The target is CDGSH iron-sulfur domain-containing protein 1 from Trichinella, or possibly one domain of it.

Target sequence: MPTFMDIARDFFIFVVGTCTGYLISKSTELGSKKEQLVNLSIEKESAKIVHSVDIEDIGELKAYCRCWRSKSFPFCDGSHTDHNINTGDNVGPLIVKRSP

Starting minibinder sequence: DEKEEKAMRIIRERYVGVPGEVNETAAIVFNLLEQGDREGALKVIISNIKKQSKKIRITLIEIYKILQQ

The predicted pose of the binder on its target:
Amino acid sequence: MPTFMDIARDFFIFVVGTCTGYLISKSTELGSKKEQLVNLSIEKESAKIVHSVDIEDIGELKAYCRCWRSKSFPFCDGSHTDHNINTGDNVGPLIVKRSP
Amino acid sequence: DEKEEKAMRIIRERYVGVPGEVNETAAIVFNLLEQGDREGALKVIISNIKKQSKKIRITLIEIYKILQQ
């Protein structure tokens, strides 16, 4: 017959295993979600962000943000520089230029 | 504004209108001035001036002075 100490040990092991599994699952979920997000803060009220540009509206030159940090998104404002310094990344704008 | 148009003309003549010429800082400054963001353009110049070749640095200083008049 199992003793009280046997039952208590088995219950403790069960609780620790359950809590450990829960914490691992939460850590994995949180880490995976952060790693997948590109857009951290721009127009989060919208379900999806889409910008379209007609070729004739480009004029001579436009610089478009590729870091998702510009205050004038979708245009580049140089914010990628601080992003690169802070993270070690190498992001720059998309430059669209009409050839003369 | 007359000052911003003068600055944009200089960039157009020296970089945008020159085949094969690409300068990230000049392009960003041109785009910001087109949007009317003079302060943003000045900050980009200051932040990137030391990284430029002598020729580009002279141009950016000239633009900076025009915008500050």

The site on the target includes strand residues L61, K62, A63, I95 and K97, loop residues such as E60, F75 to G78, P93 and P100, and a helical turn from S79 to T81. Every structure and effect on binding described here comes from computation, not experiment. Each step makes substitutions in the current lead, which is at first the starting binder.

## Step 1: Positions 12 and 17

Where does the R12→E/G17→W variant stand relative to the current lead in binding the target? Far behind, the prediction says.

In the binder's first helix, R12 forms a salt bridge with target E60, while G17 only grazes target P100. The variant cannot be placed reliably, so its contacts are unknown. Glutamate at 12 could turn attraction into repulsion, and tryptophan adds considerable bulk, but their effects cannot be separated.

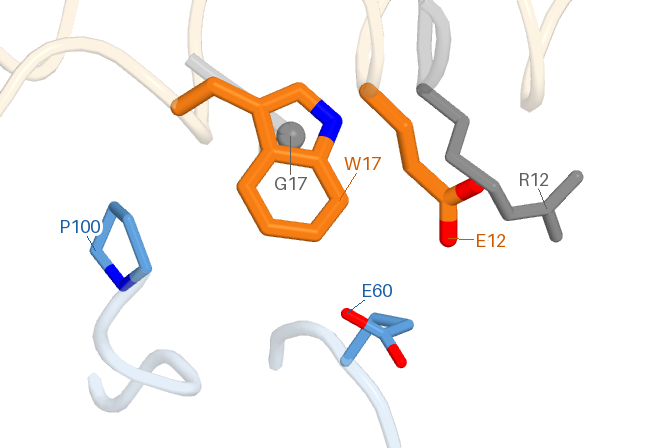
R12→E/G17→W with target E60 and P100; in the close-ups, old side chains are gray, new ones orange and target residues blue. These views use one predicted model apiece and draw its polar contacts as dashes; only those that persist from model to model count as bonds in the text.

## Step 2: Positions 17 and 28

Would G17→K/I28→V help or hurt the interaction? It is predicted to help, and the variant becomes the current lead.

K17, like the glycine, only brushes target P100. In the second helix, I28 rests against target C76 and D77, and the smaller valine keeps the C76 contact. The contacts do not explain the gain. Lysine may steady the helix better than glycine, or valine may fit more comfortably.

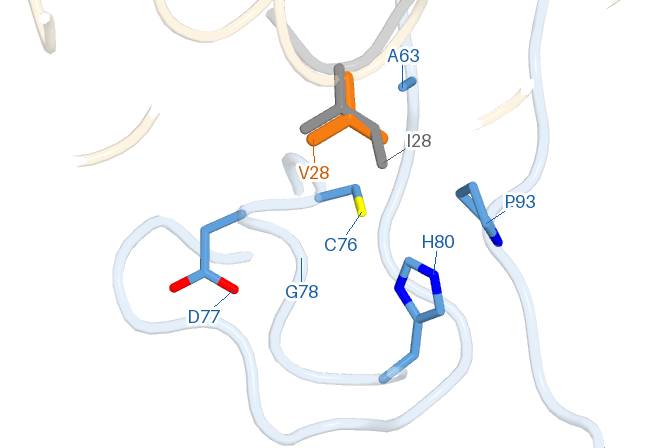
I28→V with target C76, D77, H80 and their neighbors.

## Step 3: Positions 13 and 53

Does E13→D/S53→K reduce the binder's affinity? No, predicted affinity seems steady, and the lead is unchanged.

Neither position 13, in the first helix, nor position 53, in a loop, makes lasting contact with the target before or after. That probably explains why a shorter acid and an added positive charge matter little.

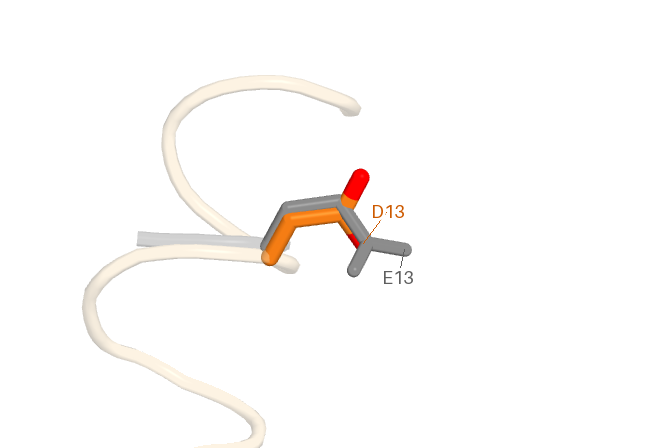
E13→D, with no target residue close enough to draw.

## Step 4: Positions 17 and 32

Would swapping the current lead for the K17→F/L32→Y variant improve our hit? No, it is a predicted setback.

F17 settles against target E60, L61 and K97, while Y32 touches target D77 as the leucine did. Other contacts shift: binder R12 stops packing against target E60, and binder Y15 and V18 lose their backbone hydrogen bonds to target K97. Binder F30 and N48 gain contacts, but binder E34 comes close to the like-charged target E60. The new packing may come at the expense of a better overall fit.

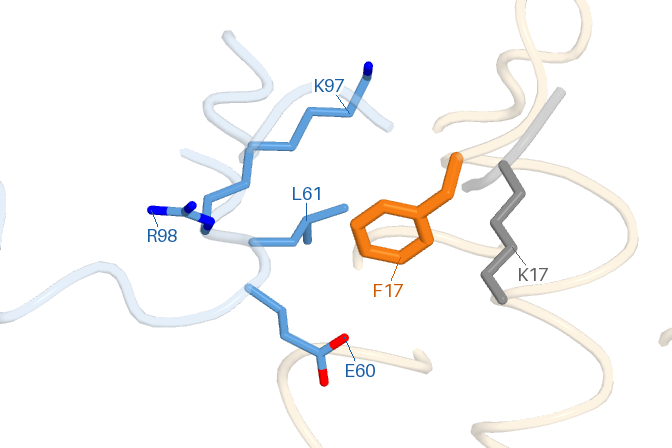
K17→F with target E60, L61, K97 and R98, the old binder laid onto the new pose.

## Step 5: Positions 21 and 47

Were the binder to carry E21→A/S47→R, how would it fare? Likely on par with the current lead, by the prediction, so neither substitution is kept.

Loop position 21 hydrogen-bonds to target K97 through its backbone, which alanine does equally well. In the third helix, S47 skims target T81, whereas R47 forms a salt bridge with target D82. The bridge brings no net gain here, perhaps because exposed charges are already well served by water.

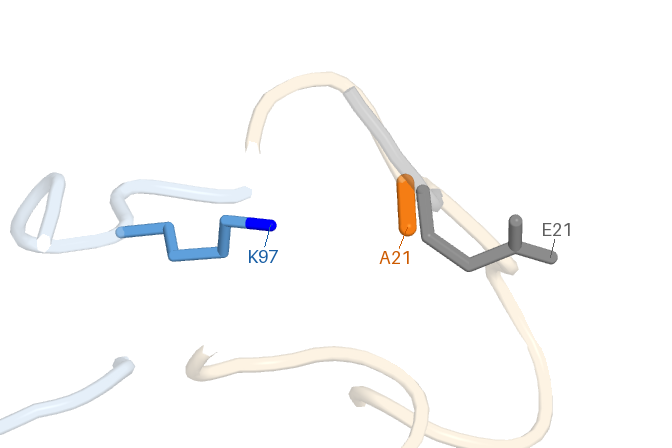
E21→A with target K97.

## Step 6: Positions 22 and 30

Does V22→M/F30→W cost us anything in binding? No, it gains predicted binding and becomes the current lead.

V22, in the loop, has no lasting target contact, but the longer, flexible methionine reaches target L61, I95 and K97. In the second helix, W30 keeps the phenylalanine's contact with target L61, extends to target E60 and hydrogen-bonds to the L61 backbone, something a phenylalanine ring cannot do. Both plausibly help by covering the hydrophobic strand surface, though their shares are unknown.

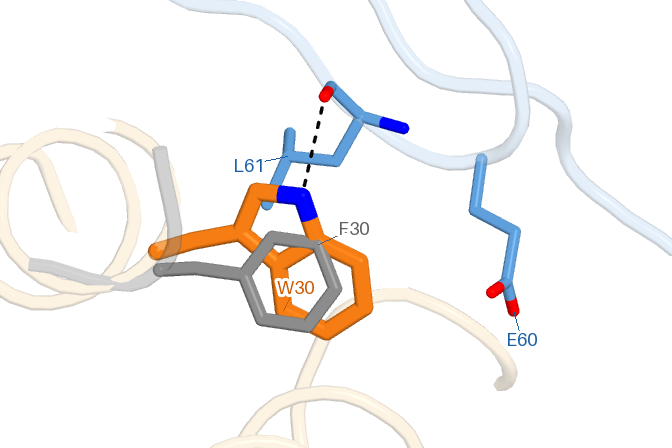
F30→W with target E60 and L61.

## Step 7: Positions 24 and 34

Where does E24→L/E34→K stand against the current lead? Far behind in predicted binding.

Both positions lie in the second helix. E24 hydrogen-bonds to target H80 and rests against H80 and P93, while leucine keeps only P93. E34 forms a salt bridge with target K62, but K34, now sharing that residue's charge, makes no lasting contact. Binder V28 also loses a contact it has in the lead with target D77. The missing polar pairings are a plausible cause.

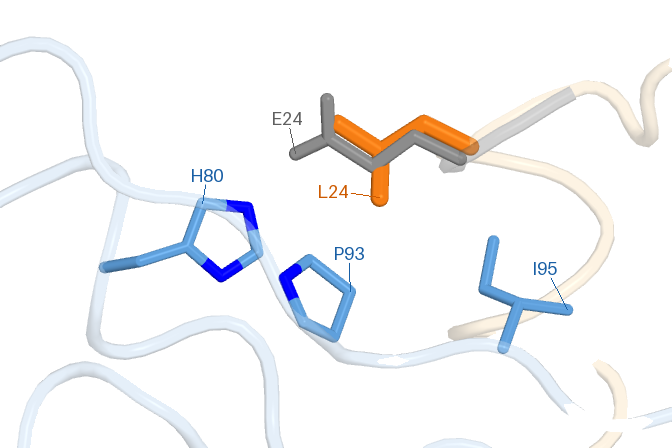
E24→L with target H80, P93 and I95.

## Step 8: Positions 28 and 44

Would V28→S/V44→K help or hurt? It is predicted to hurt badly.

V28 sits against target C76 and D77, and V44, in the third helix, lightly touches target D77 and G78. No trustworthy pose emerges for the variant. Replacing these hydrophobic side chains with a polar and a charged one may weaken the interface, the binder's own helix packing, or both.

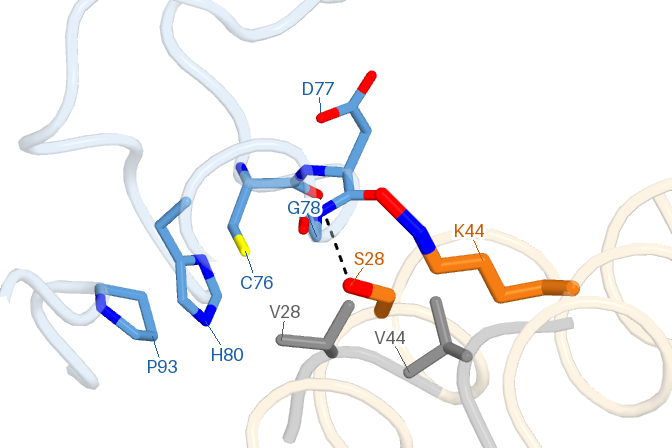
V28→S/V44→K with target C76, D77, G78, H80 and P93.

## Step 9: Positions 32 and 48

Does L32→P/N48→I reduce affinity? Yes, predicted affinity seems to fall sharply.

L32 leans on target D77, and N48, in the third helix, just reaches target T81. The variant's placement is too uncertain to read contacts from. Proline lacks the backbone NH a helix needs and may distort the second helix, while isoleucine removes a polar group near T81.

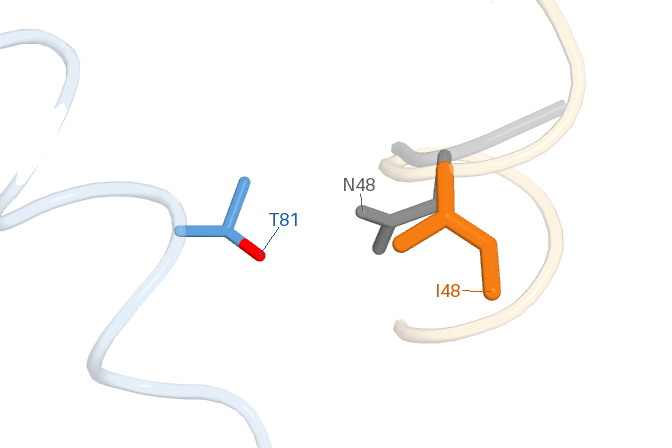
N48→I with target T81, the variant laid onto the earlier design's pose.

## Step 10: Positions 11 and 15

Would trading the current lead for I11→P/Y15→F improve our hit? No, the prediction is a major setback.

In the first helix, I11's faint contact with target L61 disappears with proline. Y15 makes a backbone hydrogen bond to target K97, which F15 merely grazes. Since phenylalanine has the same backbone as tyrosine, a helix distorted by proline is a reasonable suspect, although the missing hydroxyl could also matter.

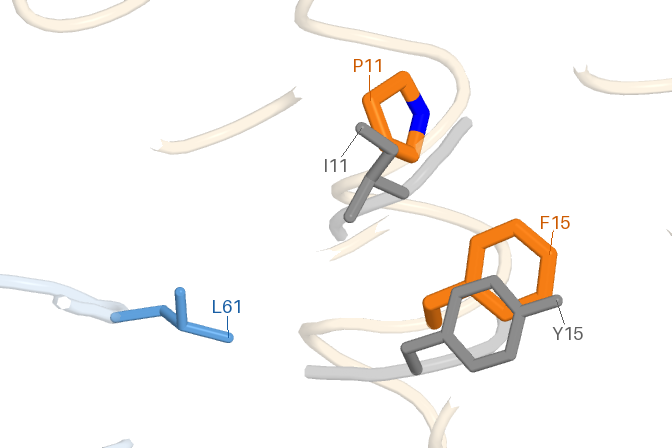
I11→P/Y15→F with target L61.

## Step 11: Positions 19 and 32

How would a binder carrying P19→I/L32→D fare? It is expected to do far worse than the current lead.

P19 lightly touches target K97 and S99, and L32 lies against target D77. The model finds no dependable arrangement for the variant. Losing proline may loosen the loop that runs along K97, and aspartate would put a negative charge beside the acidic D77.

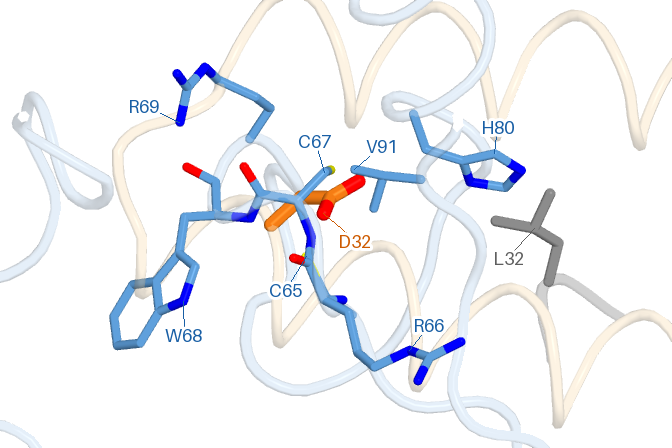
L32→D with target C65 to R69, H80 and V91, the variant laid onto the earlier design's pose.

## Step 12: Positions 24 and 34

Does E24→F/E34→M cost us anything? Yes, a great deal of predicted binding is lost.

F24 keeps contact with target P93 but gives up H80, and M34 cannot form the salt bridge to target K62. Methionine is neutral, so the charge reversal of step 7 is not needed for a large loss. Both variants remove the same pairings, leaving open which matters more.

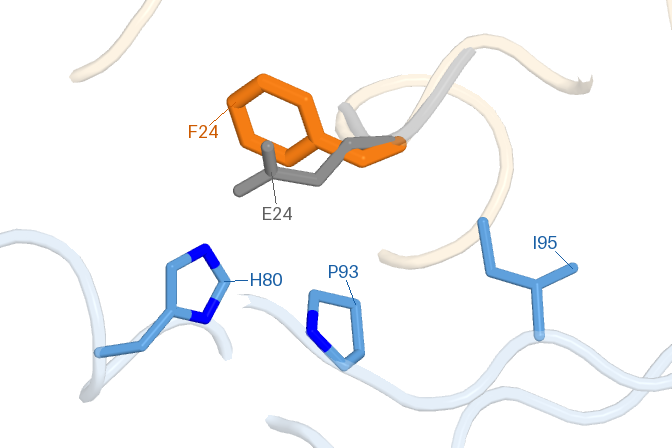
E24→F with target H80, P93 and I95.

## Step 13: Positions 32 and 51

Where does L32→D/K51→G stand relative to the current lead? Behind it, according to the prediction.

D32 loses the leucine's contact with target D77, as might be expected of neighboring acids. G51 gives up the lysine's slight touch on target T81 and may loosen the third helix. Binder E24 also stops packing against target H80. The loss is milder than in step 11, which suggests that P19→I adds to the damage there.

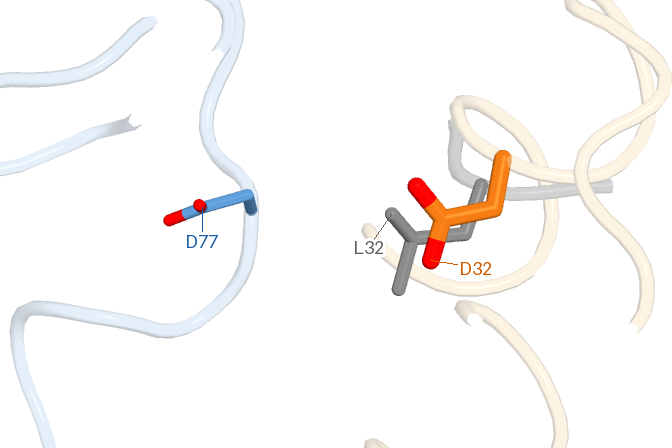
L32→D with target D77.

## Step 14: Positions 12 and 27

Would R12→Q/A27→I help or hurt? The model expects it to hurt severely.

Q12 replaces the salt bridge to target E60 with a hydrogen bond, and binder K17 now forms a salt bridge with E60. In the second helix, I27 touches target L61 and I95, as alanine did. However, binder Y15 and V18 lose their backbone bonds to target K97, and binder M22 leaves target I95. The branched isoleucine may wedge the surfaces apart, though the change at 12 could contribute.

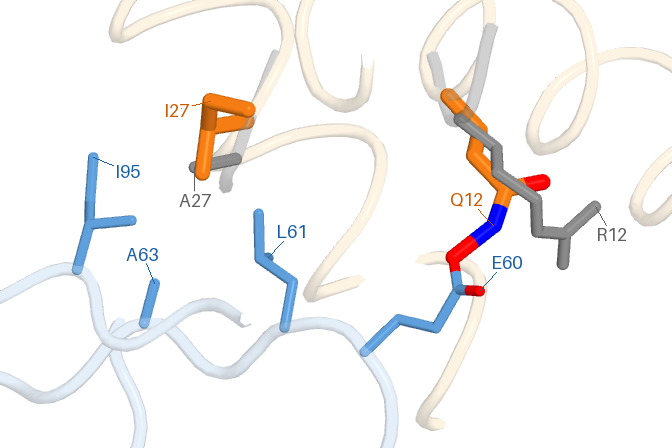
R12→Q/A27→I with target E60, L61, A63 and I95.

## Step 15: Positions 1 and 40

Does D1→G/G40→R reduce affinity? No, predicted affinity seems to increase, and this variant becomes the current lead.

Position 1 has no lasting target contact in either form. G40, in the third helix, has none either, but arginine reaches across and hydrogen-bonds to the backbone of target D77. That bond, along with a positive charge near an acidic residue, is the likelier source of the gain, although it is not tested alone.

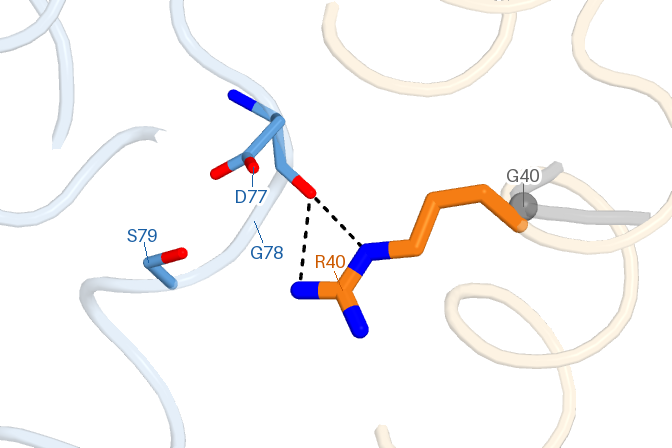
G40→R with target D77, G78 and S79.

## Step 16: Positions 5 and 30

Would switching to E5→R/W30→Y improve our hit? No, it is computed to be a setback.

Position 5, in the first helix, stays clear of the target. Y30 still touches target L61 but loses the tryptophan's E60 contact and its bond to the L61 backbone. Binder N31 shifts from the backbone of target C76 to that of L61 and touches target K62, while binder P19 meets target P100. These adjustments apparently do not make up for the larger ring and its well-placed NH.

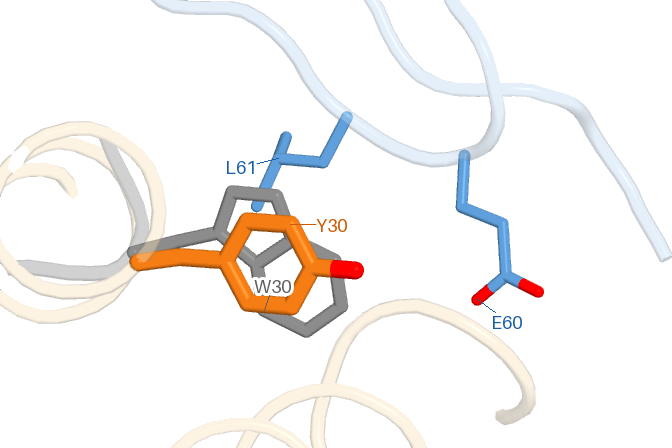
W30→Y with target E60 and L61.

## Step 17: Positions 31 and 34

Were the binder to carry N31→D/E34→A, how would it fare? Likely far worse than the current lead, the model indicates.

N31, in the second helix, hydrogen-bonds to the backbones of target A63 and C76. D31 keeps the A63 bond but loses C76, perhaps because it lacks the amide's donor group. It forms a salt bridge with target K62, which A34 no longer reaches. Binder P19 gains target P100, but binder V16 leaves target E60 and L61, and binder V18 loses its bond to target K97. Relocating the salt bridge does not seem to preserve the fit.

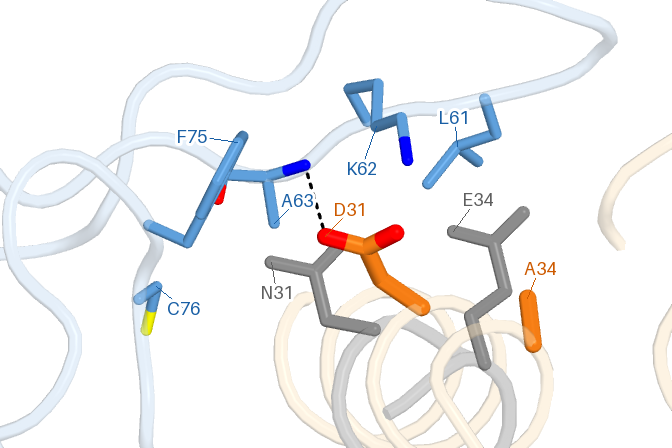
N31→D/E34→A with target L61, K62, A63, F75 and C76.

## Step 18: Positions 21 and 24

Does E21→K/E24→V cost us anything? No, predicted binding holds, and the lead stays as it is.

K21 keeps the backbone bond to target K97 despite the reversed charge. V24 touches target P93 but loses H80, so that hydrogen bond appears dispensable, at least in this lead. This points toward the loss of E34 as the cause in steps 7 and 12, although leucine and phenylalanine may also be too bulky at 24.

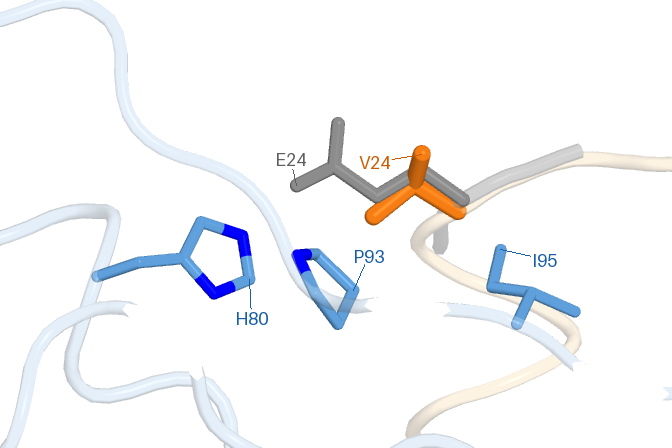
E24→V with target H80, P93 and I95.

## Step 19: Positions 16 and 30

Where does V16→E/W30→M stand against the current lead? Its predicted binding is far behind.

V16, in the first helix, nestles against target E60 and L61 and makes a backbone bond to target K97. Glutamate loses these contacts and brings a like charge close to E60. M30 retains only its packing with target L61. Binder Y15 and E21 lose their bonds to target K97, and binder N48 its bond to target T81, while binder Q35 gains one to target S72. Repulsion and thinner packing probably combine to unsettle the interface.

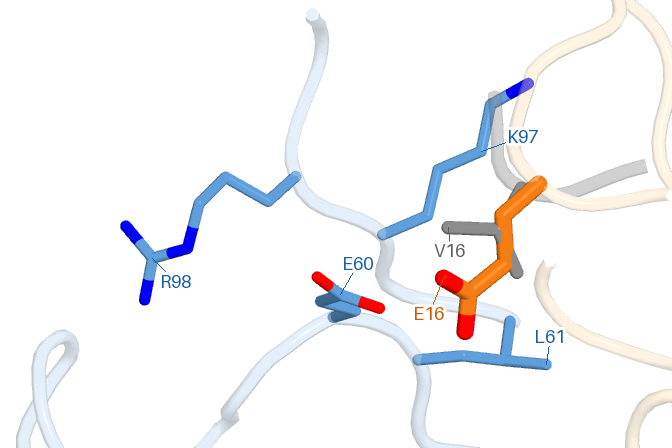
V16→E with target E60, L61, K97 and R98.

## What the target asks of a binder

The best design overall is the lead from step 15, carrying D1→G/G17→K/V22→M/I28→V/F30→W/G40→R. It is predicted to bind far better than the starting design, with a confidently modelled interface.

Final sequence: GEKEEKAMRIIRERYVKVPGEMNETAAVVWNLLEQGDRERALKVIISNIKKQSKKIRITLIEIYKILQQ

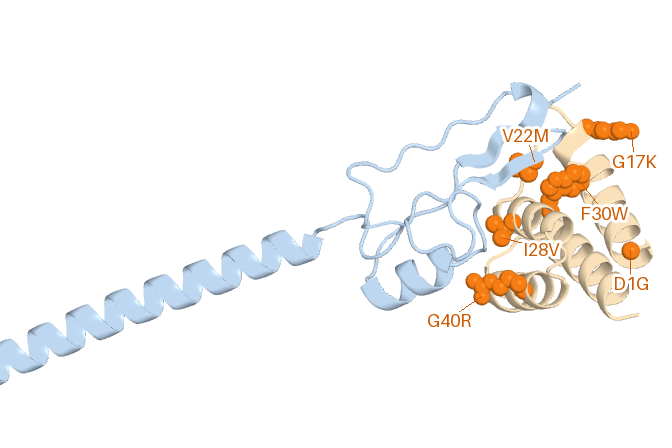
The final complex, with the target pale blue, the binder pale orange and side chains that differ from the start as orange spheres.

Because substitutions come in pairs, preferences at single positions are inferences. The predictions favor hydrophobic cover around target L61 and I95, supplied by binder V16, M22, a small A27 and W30, whose ring also bonds to the L61 backbone. They favor keeping the backbone hydrogen bonds from binder positions 15, 16, 18 and 21 to target K97, with considerable freedom in the side chain at 21.

Around that patch, the favored charges are complementary: binder R12 opposite target E60, and binder E34 opposite target K62. Binder N31 offers a neutral amide to the backbones of target A63 and C76. Along target C76 and D77, binder V28 and L32 supply hydrophobic packing and binder R40 a hydrogen bond. Position 24, against target P93, tolerates glutamate or valine.

The predictions disfavor variants with acids facing target E60 or D77, prolines within the binder's helices, extra bulk at 17 or 27, a polar side chain at 28, or the loss of E34 or W30. New contacts appear to be a poor trade when they displace the binder from target K97.